# Designing a minibinder against FliJ

The target is the flagellar protein FliJ from Halolactibacillus: MTNVHAFEKILTHQENLKNEAQLEYKSAVSAFETVAEELYQLLKQKETIEEKYQQTLHSSGSVTTLMTHHTYLQQLKQRILHVEANVSEKRVIMENKRSELTDQHVEVKKFEKIIDRKWEVIKNKEKENENKMLDEASIRQYFNHGER

The starting binder has 73 residues: MMSEAEIIRIAIRLIRGAASDPPDPPPDHNEIIRMLIRNLERLLRELKKGDASPAVVAAVRAAIQILRDTINA

Predicted starting complex, target first:
Amino acid sequence: MTNVHAFEKILTHQENLKNEAQLEYKSAVSAFETVAEELYQLLKQKETIEEKYQQTLHSSGSVTTLMTHHTYLQQLKQRILHVEANVSEKRVIMENKRSELTDQHVEVKKFEKIIDRKWEVIKNKEKENENKMLDEASIRQYFNHGER
Amino acid sequence: MMSEAEIIRIAIRLIRGAASDPPDPPPDHNEIIRMLIRNLERLLRELKKGDASPAVVAAVRAAIQILRDTINA
Repeated sequence: MTNVHAFEKILTHQENLKNEAQLEYKSAVSAFETVAEELYQLLKQKETIEEKYQQTLHSSGSVTTLMTHHTYLQQLKQRILHVEANVSEKRVIMENKRSELTDQHVEVKKFEKIIDRKWEVIKNKEKENENKMLDEASIRQYFNHGER
Repeated sequence: MMSEAEIIRIAIRLIRGAASDPPDPPPDHNEIIRMLIRNLERLLRELKKGDASPAVVAAVRAAIQILRDTINA
């Protein structure tokens, strides 16, 4: 009976599921990084335009320049709101994939323990059989040396 | 006074840094990570008091979780 081999096949399957979940988690982390980087770039653009707006106010700049900066800032704020929602969404997805990976890791550990216990039983039976064979060999060796 | 842009950049750098596990970390590596986590948790509490955007809060939470995973690896 290859009962241990059947459990080893199940473990290999569980390891593959864990590896798939790990790839999905890493992909979700990368997606979060991408959207977070986009948000960073937009926030830096906003800071730059806000500085130019203040410089124009202090240097007697034209009303047309001020209105142009203000219009662009409003457009930028709307883009930022959209990307902020995306960042929050990707974080939730990332956390969900992390939870799925944790669940798969637990399943792999369960089957590893089952297989370890089954190998211990086999190992103990082999040790028991080896001791029986050593006992038999020792008896024969004793009788052979004594008969001469 | 750390701007929202700087907070996001710090979070991204911490996430990227945690993904690049050094093959032979220094002896105080985990202690440094725990210190970073404590400081980020303090920052997170201040961000919630100040009604910081949910995206900034999400980035800090992501960084904290990834750093915790680094210690437990």

The site is helical. Binder helix 1 lies along the target stretch from Phe32 to Lys44, while binder helix 3 meets Phe32 and the stretch from Glu84 to Arg98. Both mix nonpolar and charged side chains.

All structures and outcomes here come from computation, and none was measured in an experiment. Changes are always to the binder, and each variant is compared with the reference, the best design so far.

## 1. Position 5

Problem: What happens on changing alanine 5 to leucine?

Solution: Predicted binding is greatly reduced. Ala5, in helix 1, sits against target Tyr40, Leu43 and Lys44, and the variant has no reliable bound structure. Leucine may be too bulky here in this design.

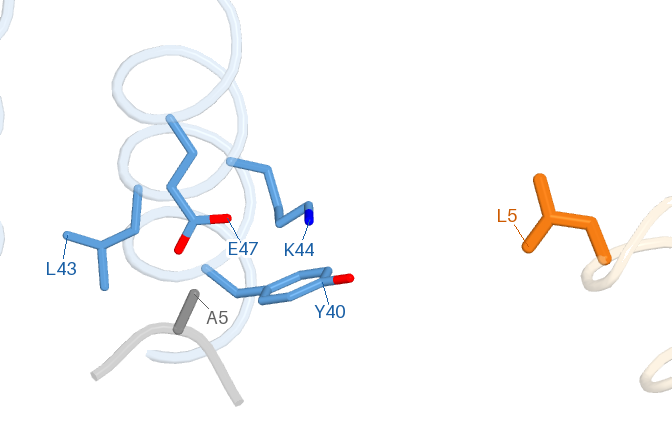
Alanine 5 to leucine, overlaid on the reference pose, with the old side chain gray, the new one orange, and target Tyr40, Leu43, Lys44 and Glu47 blue. Only one of the repeated predictions is pictured each time, with dashes for its possible hydrogen bonds; some don't hold up in repeat predictions, and the text doesn't count them.

## 2. Positions 69 and 73

Problem: What follows from changing aspartate 69 and alanine 73 to glutamine?

Solution: The variant is predicted to bind worse. In helix 3, Asp69 forms a salt bridge with target Arg98. Gln69 touches Arg98 and hydrogen-bonds to target Tyr25, which probably does not repay the lost charge pair. Loop position 73 makes no lasting contact either way.

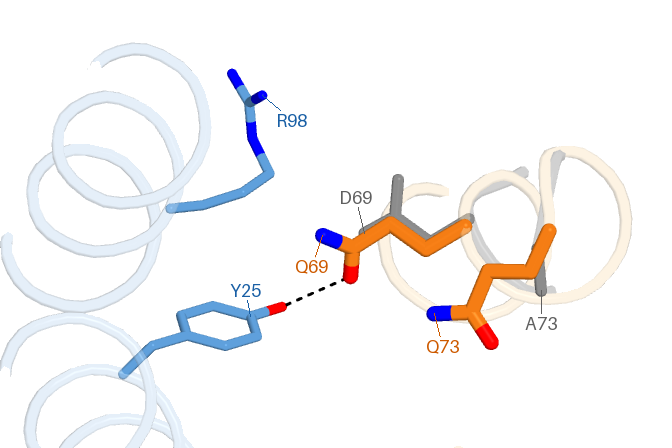
Aspartate 69 and alanine 73 to glutamine, with target Tyr25 and Arg98.

## 3. Positions 5 and 53

Problem: How does alanine 5 to leucine fare alongside serine 53 to asparagine?

Solution: The pair brings a large predicted loss. Ser53, in a loop, hydrogen-bonds to target Glu84, but the variant cannot be placed with confidence. The leucine alone did similar harm, so asparagine need not be responsible.

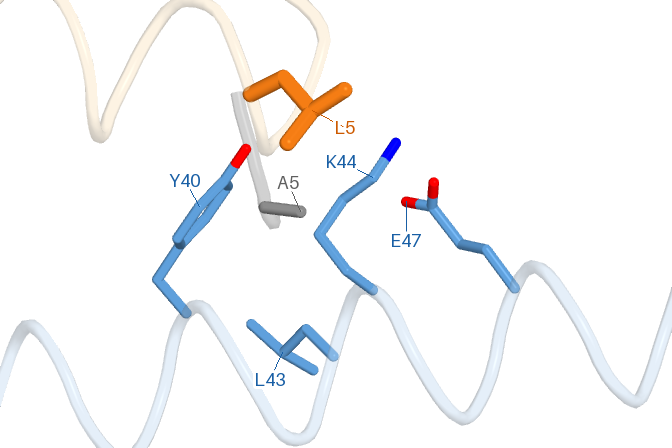
Alanine 5 to leucine on the reference pose, with target Tyr40, Leu43, Lys44 and Glu47.

## 4. Positions 15 and 61

Problem: What about isoleucine 15 to tyrosine with arginine 61 to alanine?

Solution: This variant is predicted to bind much more weakly, and its placement is uncertain. Ile15 rests on target Phe32 and Glu33, while Arg61 lies against target Arg91. Any relief of charge repulsion seems outweighed, perhaps by lost packing or tyrosine's bulk.

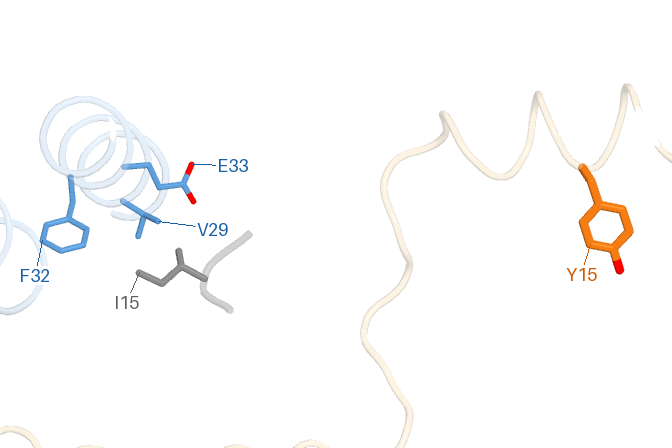
Isoleucine 15 to tyrosine on the reference pose, with target Val29, Phe32 and Glu33.

## 5. Positions 5 and 62

Problem: What comes of alanine 5 to glutamate plus alanine 62 to isoleucine?

Solution: Predicted binding falls sharply, leaving no dependable model of the complex. Glutamate would bring charge near target Tyr40 and Leu43, and isoleucine would add bulk where Ala62 meets target Phe32. Either could be the cause.

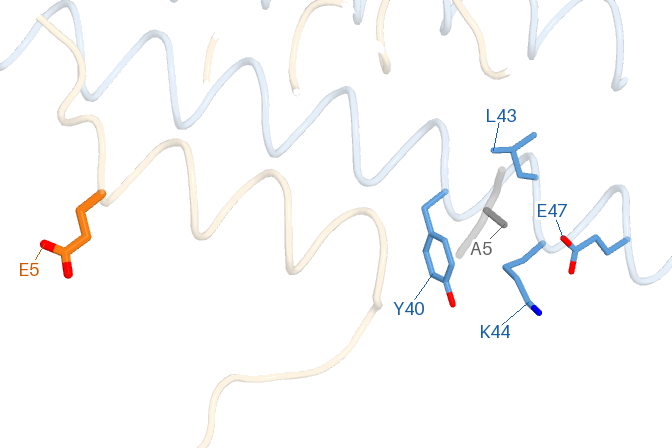
Alanine 5 to glutamate on the reference pose, with target Tyr40, Leu43, Lys44 and Glu47.

## 6. Positions 58 and 62

Problem: How does the binder respond to alanine 58 to methionine with alanine 62 to valine?

Solution: Predicted binding is improved, and this variant becomes the reference. In helix 3, Ala58 touches target Arg91, and Met58 also reaches Ser88. Val62 keeps alanine's contact with target Phe32 and adds Arg91 and Met94. Elsewhere, binder Glu4 is no longer close to the like charge of target Glu84, and binder Arg61 stops leaning on Arg91. Fuller packing probably helps, though neither change can be credited alone.

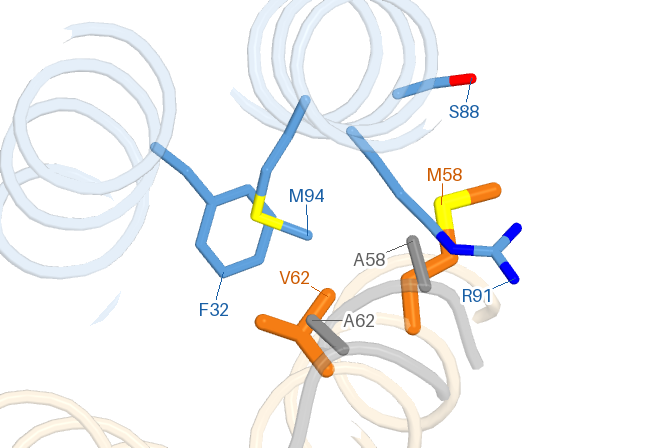
Alanine 62 to valine and alanine 58 to methionine, with target Phe32, Ser88, Arg91 and Met94.

## 7. Position 3

Problem: What does serine 3 to phenylalanine do?

Solution: It is predicted to weaken binding greatly. Ser3, in the loop before helix 1, hydrogen-bonds to target Glu47. Phenylalanine's side chain cannot do so, which may be why no convincing bound arrangement emerges.

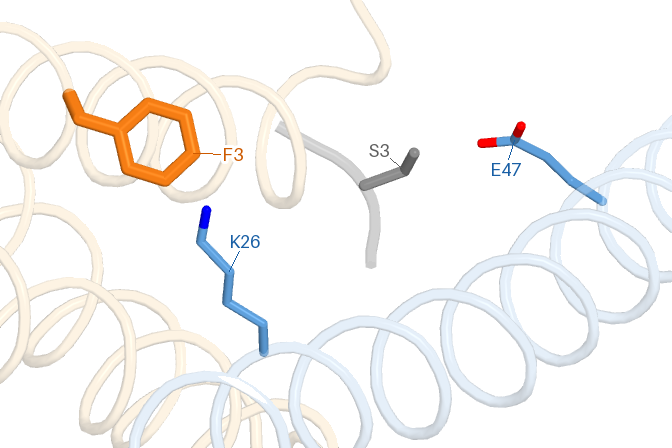
Serine 3 to phenylalanine on the reference pose, with target Lys26 and Glu47.

## 8. Positions 56 and 66

Problem: What if we change valine 56 to aspartate and isoleucine 66 to methionine?

Solution: The result is a large predicted loss, with no trustworthy pose. Val56 only grazes target Leu43, while Ile66 rests on target Val29. Aspartate might destabilize helix 3, or methionine might fit less well.

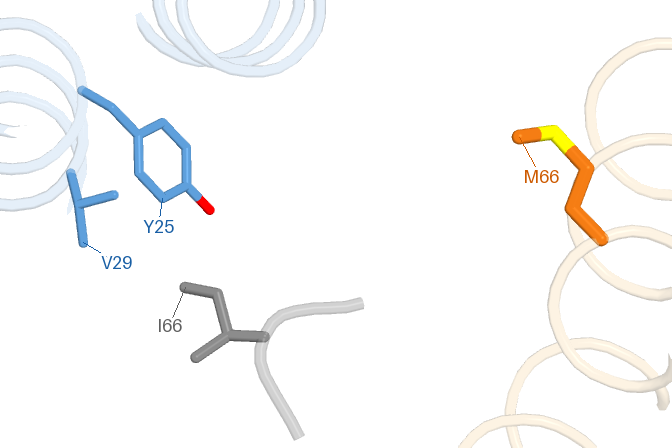
Isoleucine 66 to methionine on the reference pose, with target Tyr25 and Val29.

## 9. Position 65

Problem: How does glutamine 65 to histidine fare?

Solution: The variant is predicted to bind far worse. Gln65, in helix 3, lies along target Arg98. A rigid ring may follow that side chain less easily, but the modelled complex is too uncertain to tell.

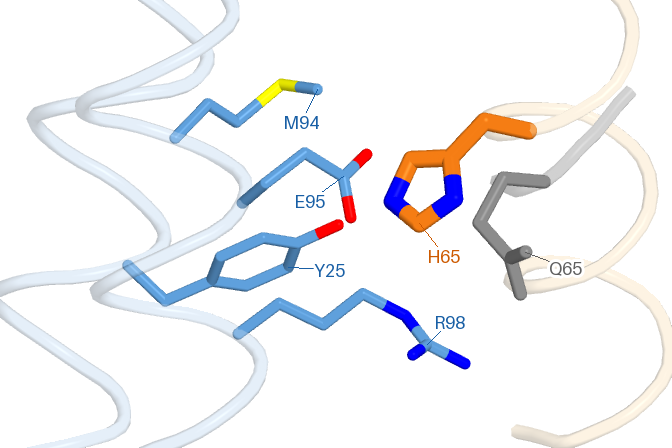
Glutamine 65 to histidine on the reference pose, with target Tyr25, Met94, Glu95 and Arg98.

## 10. Position 59

Problem: What follows from alanine 59 to isoleucine?

Solution: This variant is predicted to bind much more tightly and becomes the reference. Ala59, in helix 3, hardly reaches target Phe32, whereas Ile59 nestles against Phe32, Ala36 and Val87. The branched side chain appears to fill a nonpolar hollow between the two target stretches, shielding it from water. That seems to outweigh binder Ile8 losing its contact with Ala36.

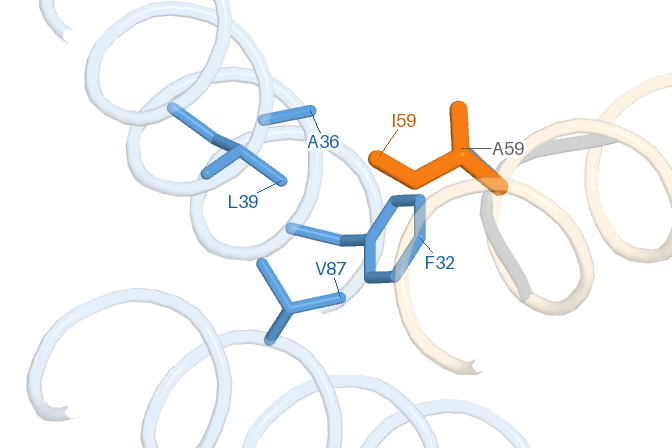
Alanine 59 to isoleucine, with target Phe32, Ala36, Leu39 and Val87.

## 11. Position 12

Problem: What is the effect of isoleucine 12 to histidine?

Solution: Predicted binding is greatly reduced, and the variant finds no reliable placement. Ile12, in helix 1, covers target Ala36 and Glu37. A flat, polar ring probably matches alanine's methyl group and glutamate's carbon stem less well.

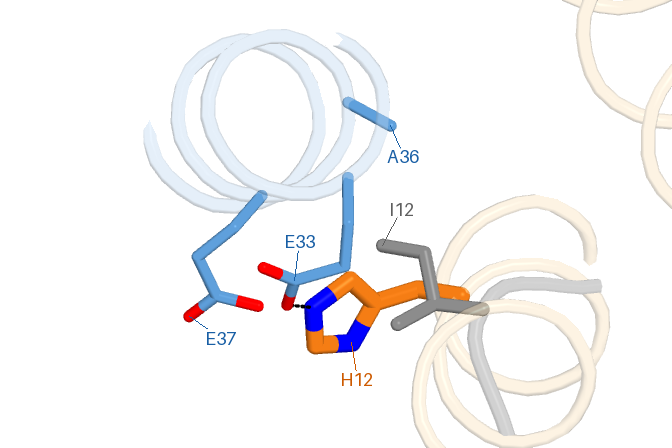
Isoleucine 12 to histidine on the reference pose, with target Glu33, Ala36 and Glu37.

## 12. Position 53

Problem: What does serine 53 to asparagine do by itself?

Solution: Predicted binding is essentially unchanged, so the reference keeps serine. Both residues hydrogen-bond to target Glu84, suggesting that either small polar side chain serves. This also points to leucine as the likelier difficulty in variant 3.

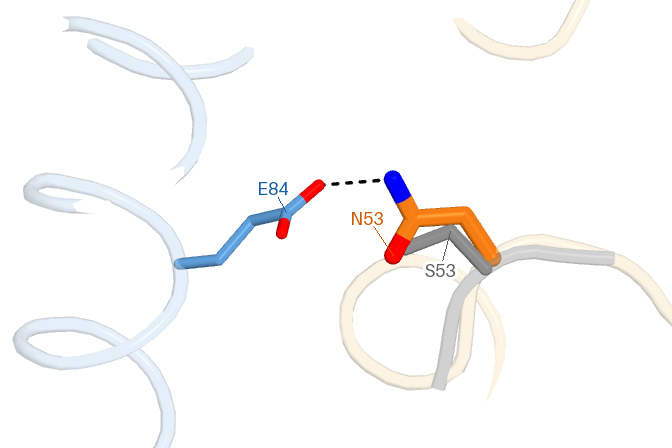
Serine 53 to asparagine, with target Glu84.

## 13. Positions 9 and 69

Problem: What about arginine 9 to glycine with aspartate 69 to glutamine?

Solution: Together they are predicted to weaken binding. Gly9 gives up most of arginine's contact with target Tyr40, and Gln69 again trades the salt bridge for neutral contacts with target Tyr25 and Arg98. Binder Gln65 also leaves Arg98, and binder Arg16 replaces Ile15 against target Glu33. As in variant 2, the missing charge pair is a plausible cause, though glycine may also loosen helix 1.

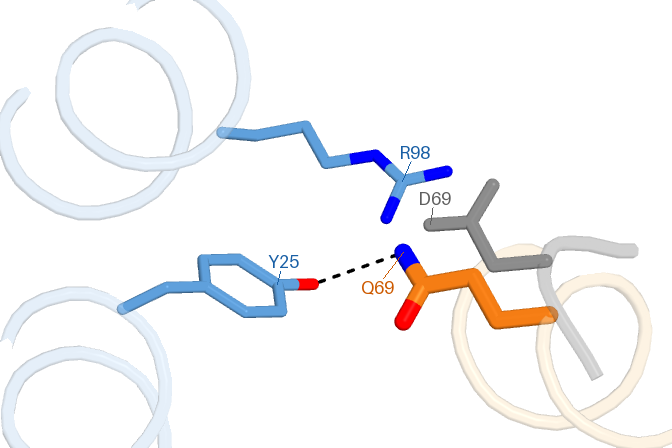
Aspartate 69 to glutamine, with target Tyr25 and Arg98.

## 14. Positions 9 and 15

Problem: How do arginine 9 to phenylalanine and isoleucine 15 to asparagine fare together?

Solution: They bring a large predicted loss. Phe9 preserves the contact with target Tyr40, but Asn15 scarcely reaches target Glu33, where isoleucine sits snugly. That hints at position 15, although the changes are not tested apart.

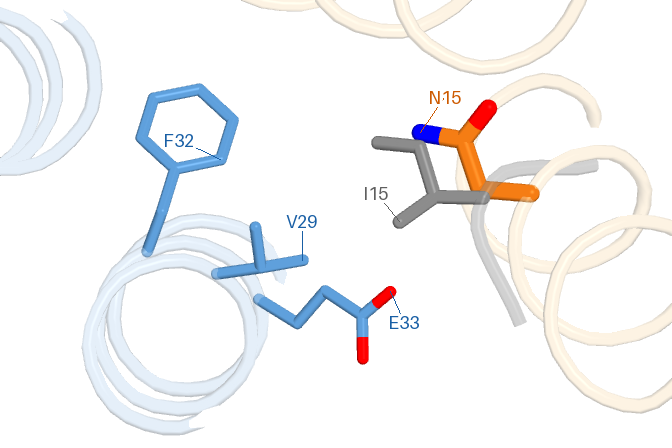
Isoleucine 15 to asparagine, with target Val29, Phe32 and Glu33.

## 15. Positions 4 and 62

Problem: What comes of glutamate 4 to glutamine plus valine 62 to leucine?

Solution: The variant is predicted to bind far more weakly. Local contacts do not explain this: position 4 only brushes the target either way, and Leu62 keeps valine's partners. Helix 1 may shift, since binder Ile12 and Arg16 lose their hold on target Glu37, and Ile15 leaves target Glu33. New contacts, including a hydrogen bond from binder Arg9 to target Tyr40, apparently fail to compensate.

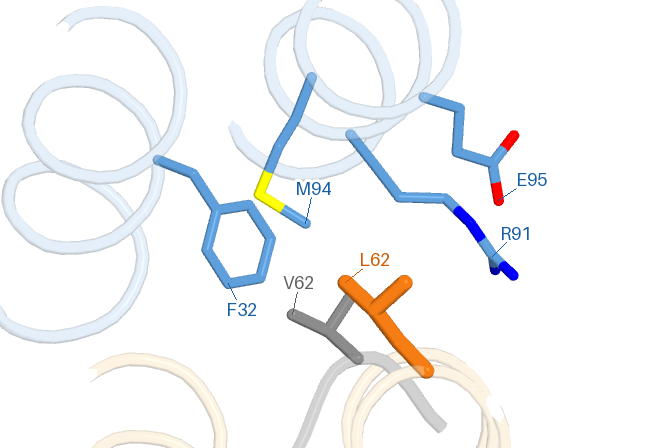
Valine 62 to leucine, with target Phe32, Arg91, Met94 and Glu95.

## 16. Positions 15 and 62

Problem: What if we change isoleucine 15 to histidine and valine 62 to tyrosine?

Solution: Predicted binding drops steeply, with no clear bound pose. Tyrosine may overfill valine's place among target Phe32, Arg91 and Met94, or histidine may substitute poorly for isoleucine against target Glu33.

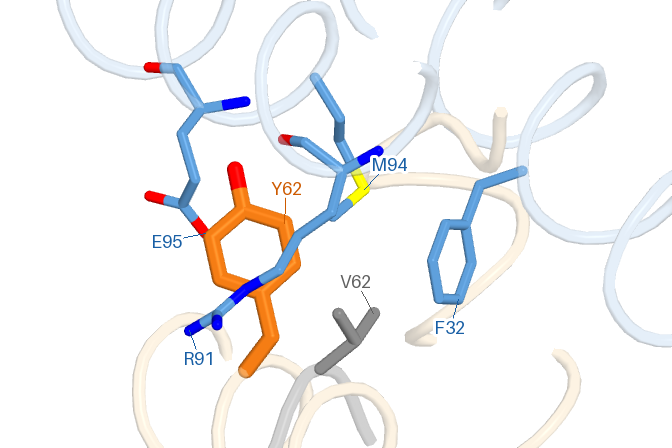
Valine 62 to tyrosine on the reference pose, with target Phe32, Arg91, Met94 and Glu95.

## 17. Positions 5 and 55

Problem: What happens when alanine 5 to leucine accompanies alanine 55 to phenylalanine?

Solution: Predicted binding is about the same, and neither change is kept. Leu5 adds target Leu43 and Glu47 to alanine's contacts with Tyr40 and Lys44. Position 55 switches from target Glu84 to Ala36, Leu39 and Leu43. Binder Ser3 and Ser53 lose their hydrogen bonds, perhaps cancelling the extra packing. Leucine can therefore fit at position 5, whether because of Phe55 or the changes already adopted in helix 3.

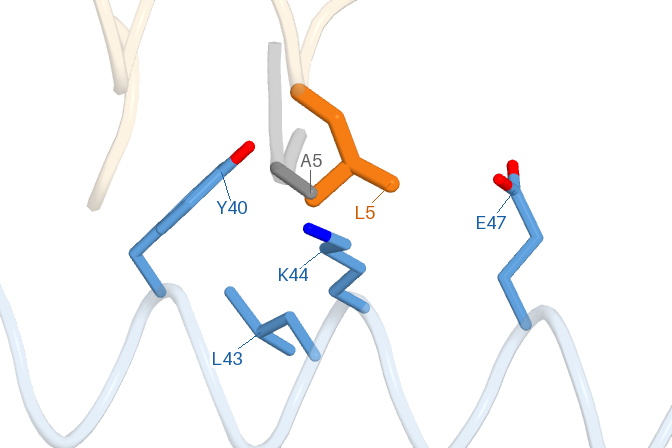
Alanine 5 to leucine, with target Tyr40, Leu43, Lys44 and Glu47.

## 18. Position 58

Problem: What is the effect of methionine 58 to glutamate?

Solution: There is no clear predicted gain or loss, so methionine stays. Glu58 retains the contacts with target Ser88 and Arg91 and adds a salt bridge to Arg91. The cost of drawing the charges out of water may offset their attraction.

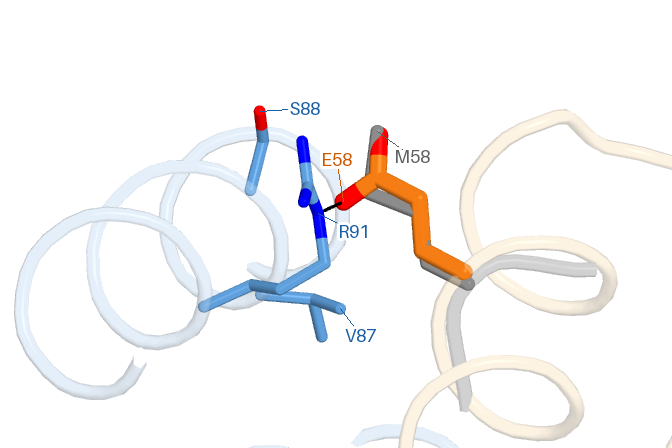
Methionine 58 to glutamate, with target Val87, Ser88 and Arg91.

## What this target wants

The best design overall is variant 10: MMSEAEIIRIAIRLIRGAASDPPDPPPDHNEIIRMLIRNLERLLRELKKGDASPAVVMIVRVAIQILRDTINA

It carries alanine 58 to methionine, alanine 59 to isoleucine and alanine 62 to valine, and is predicted to bind far better than the start.

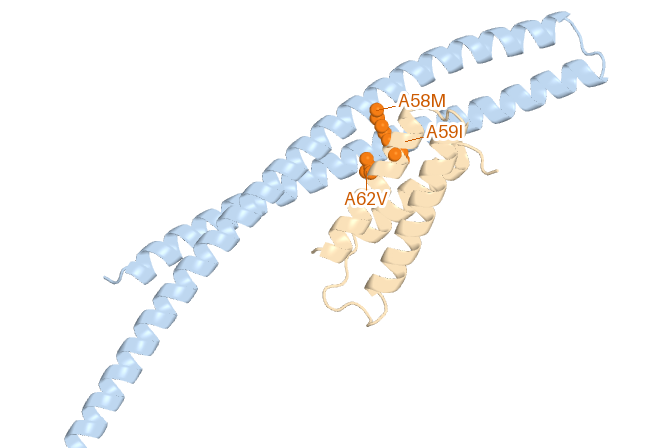
The final complex, with the target pale blue, the binder pale orange, and side chains that differ from the start as orange spheres.

The predictions favor fitted nonpolar packing from binder helix 3, most clearly isoleucine at 59 against target Phe32, Ala36 and Val87. Valine suits position 62, where larger residues appear only in paired changes with large predicted losses. Position 58 accepts methionine or glutamate against target Arg91.

Around this core, they favor keeping isoleucine at binder positions 12, 15 and 66, though only 12 is tested alone, and glutamine at 65. The preferred polar links join binder Ser3 to target Glu47, Arg16 to target Glu33 and Glu37, serine or asparagine at 53 to target Glu84, and Asp69 to target Arg98.

They argue against phenylalanine at 3, histidine at 12 or 65, and probably removing the charge at 69. Alanine is the safer choice at 5, where tolerance of leucine depends on the rest of the binder.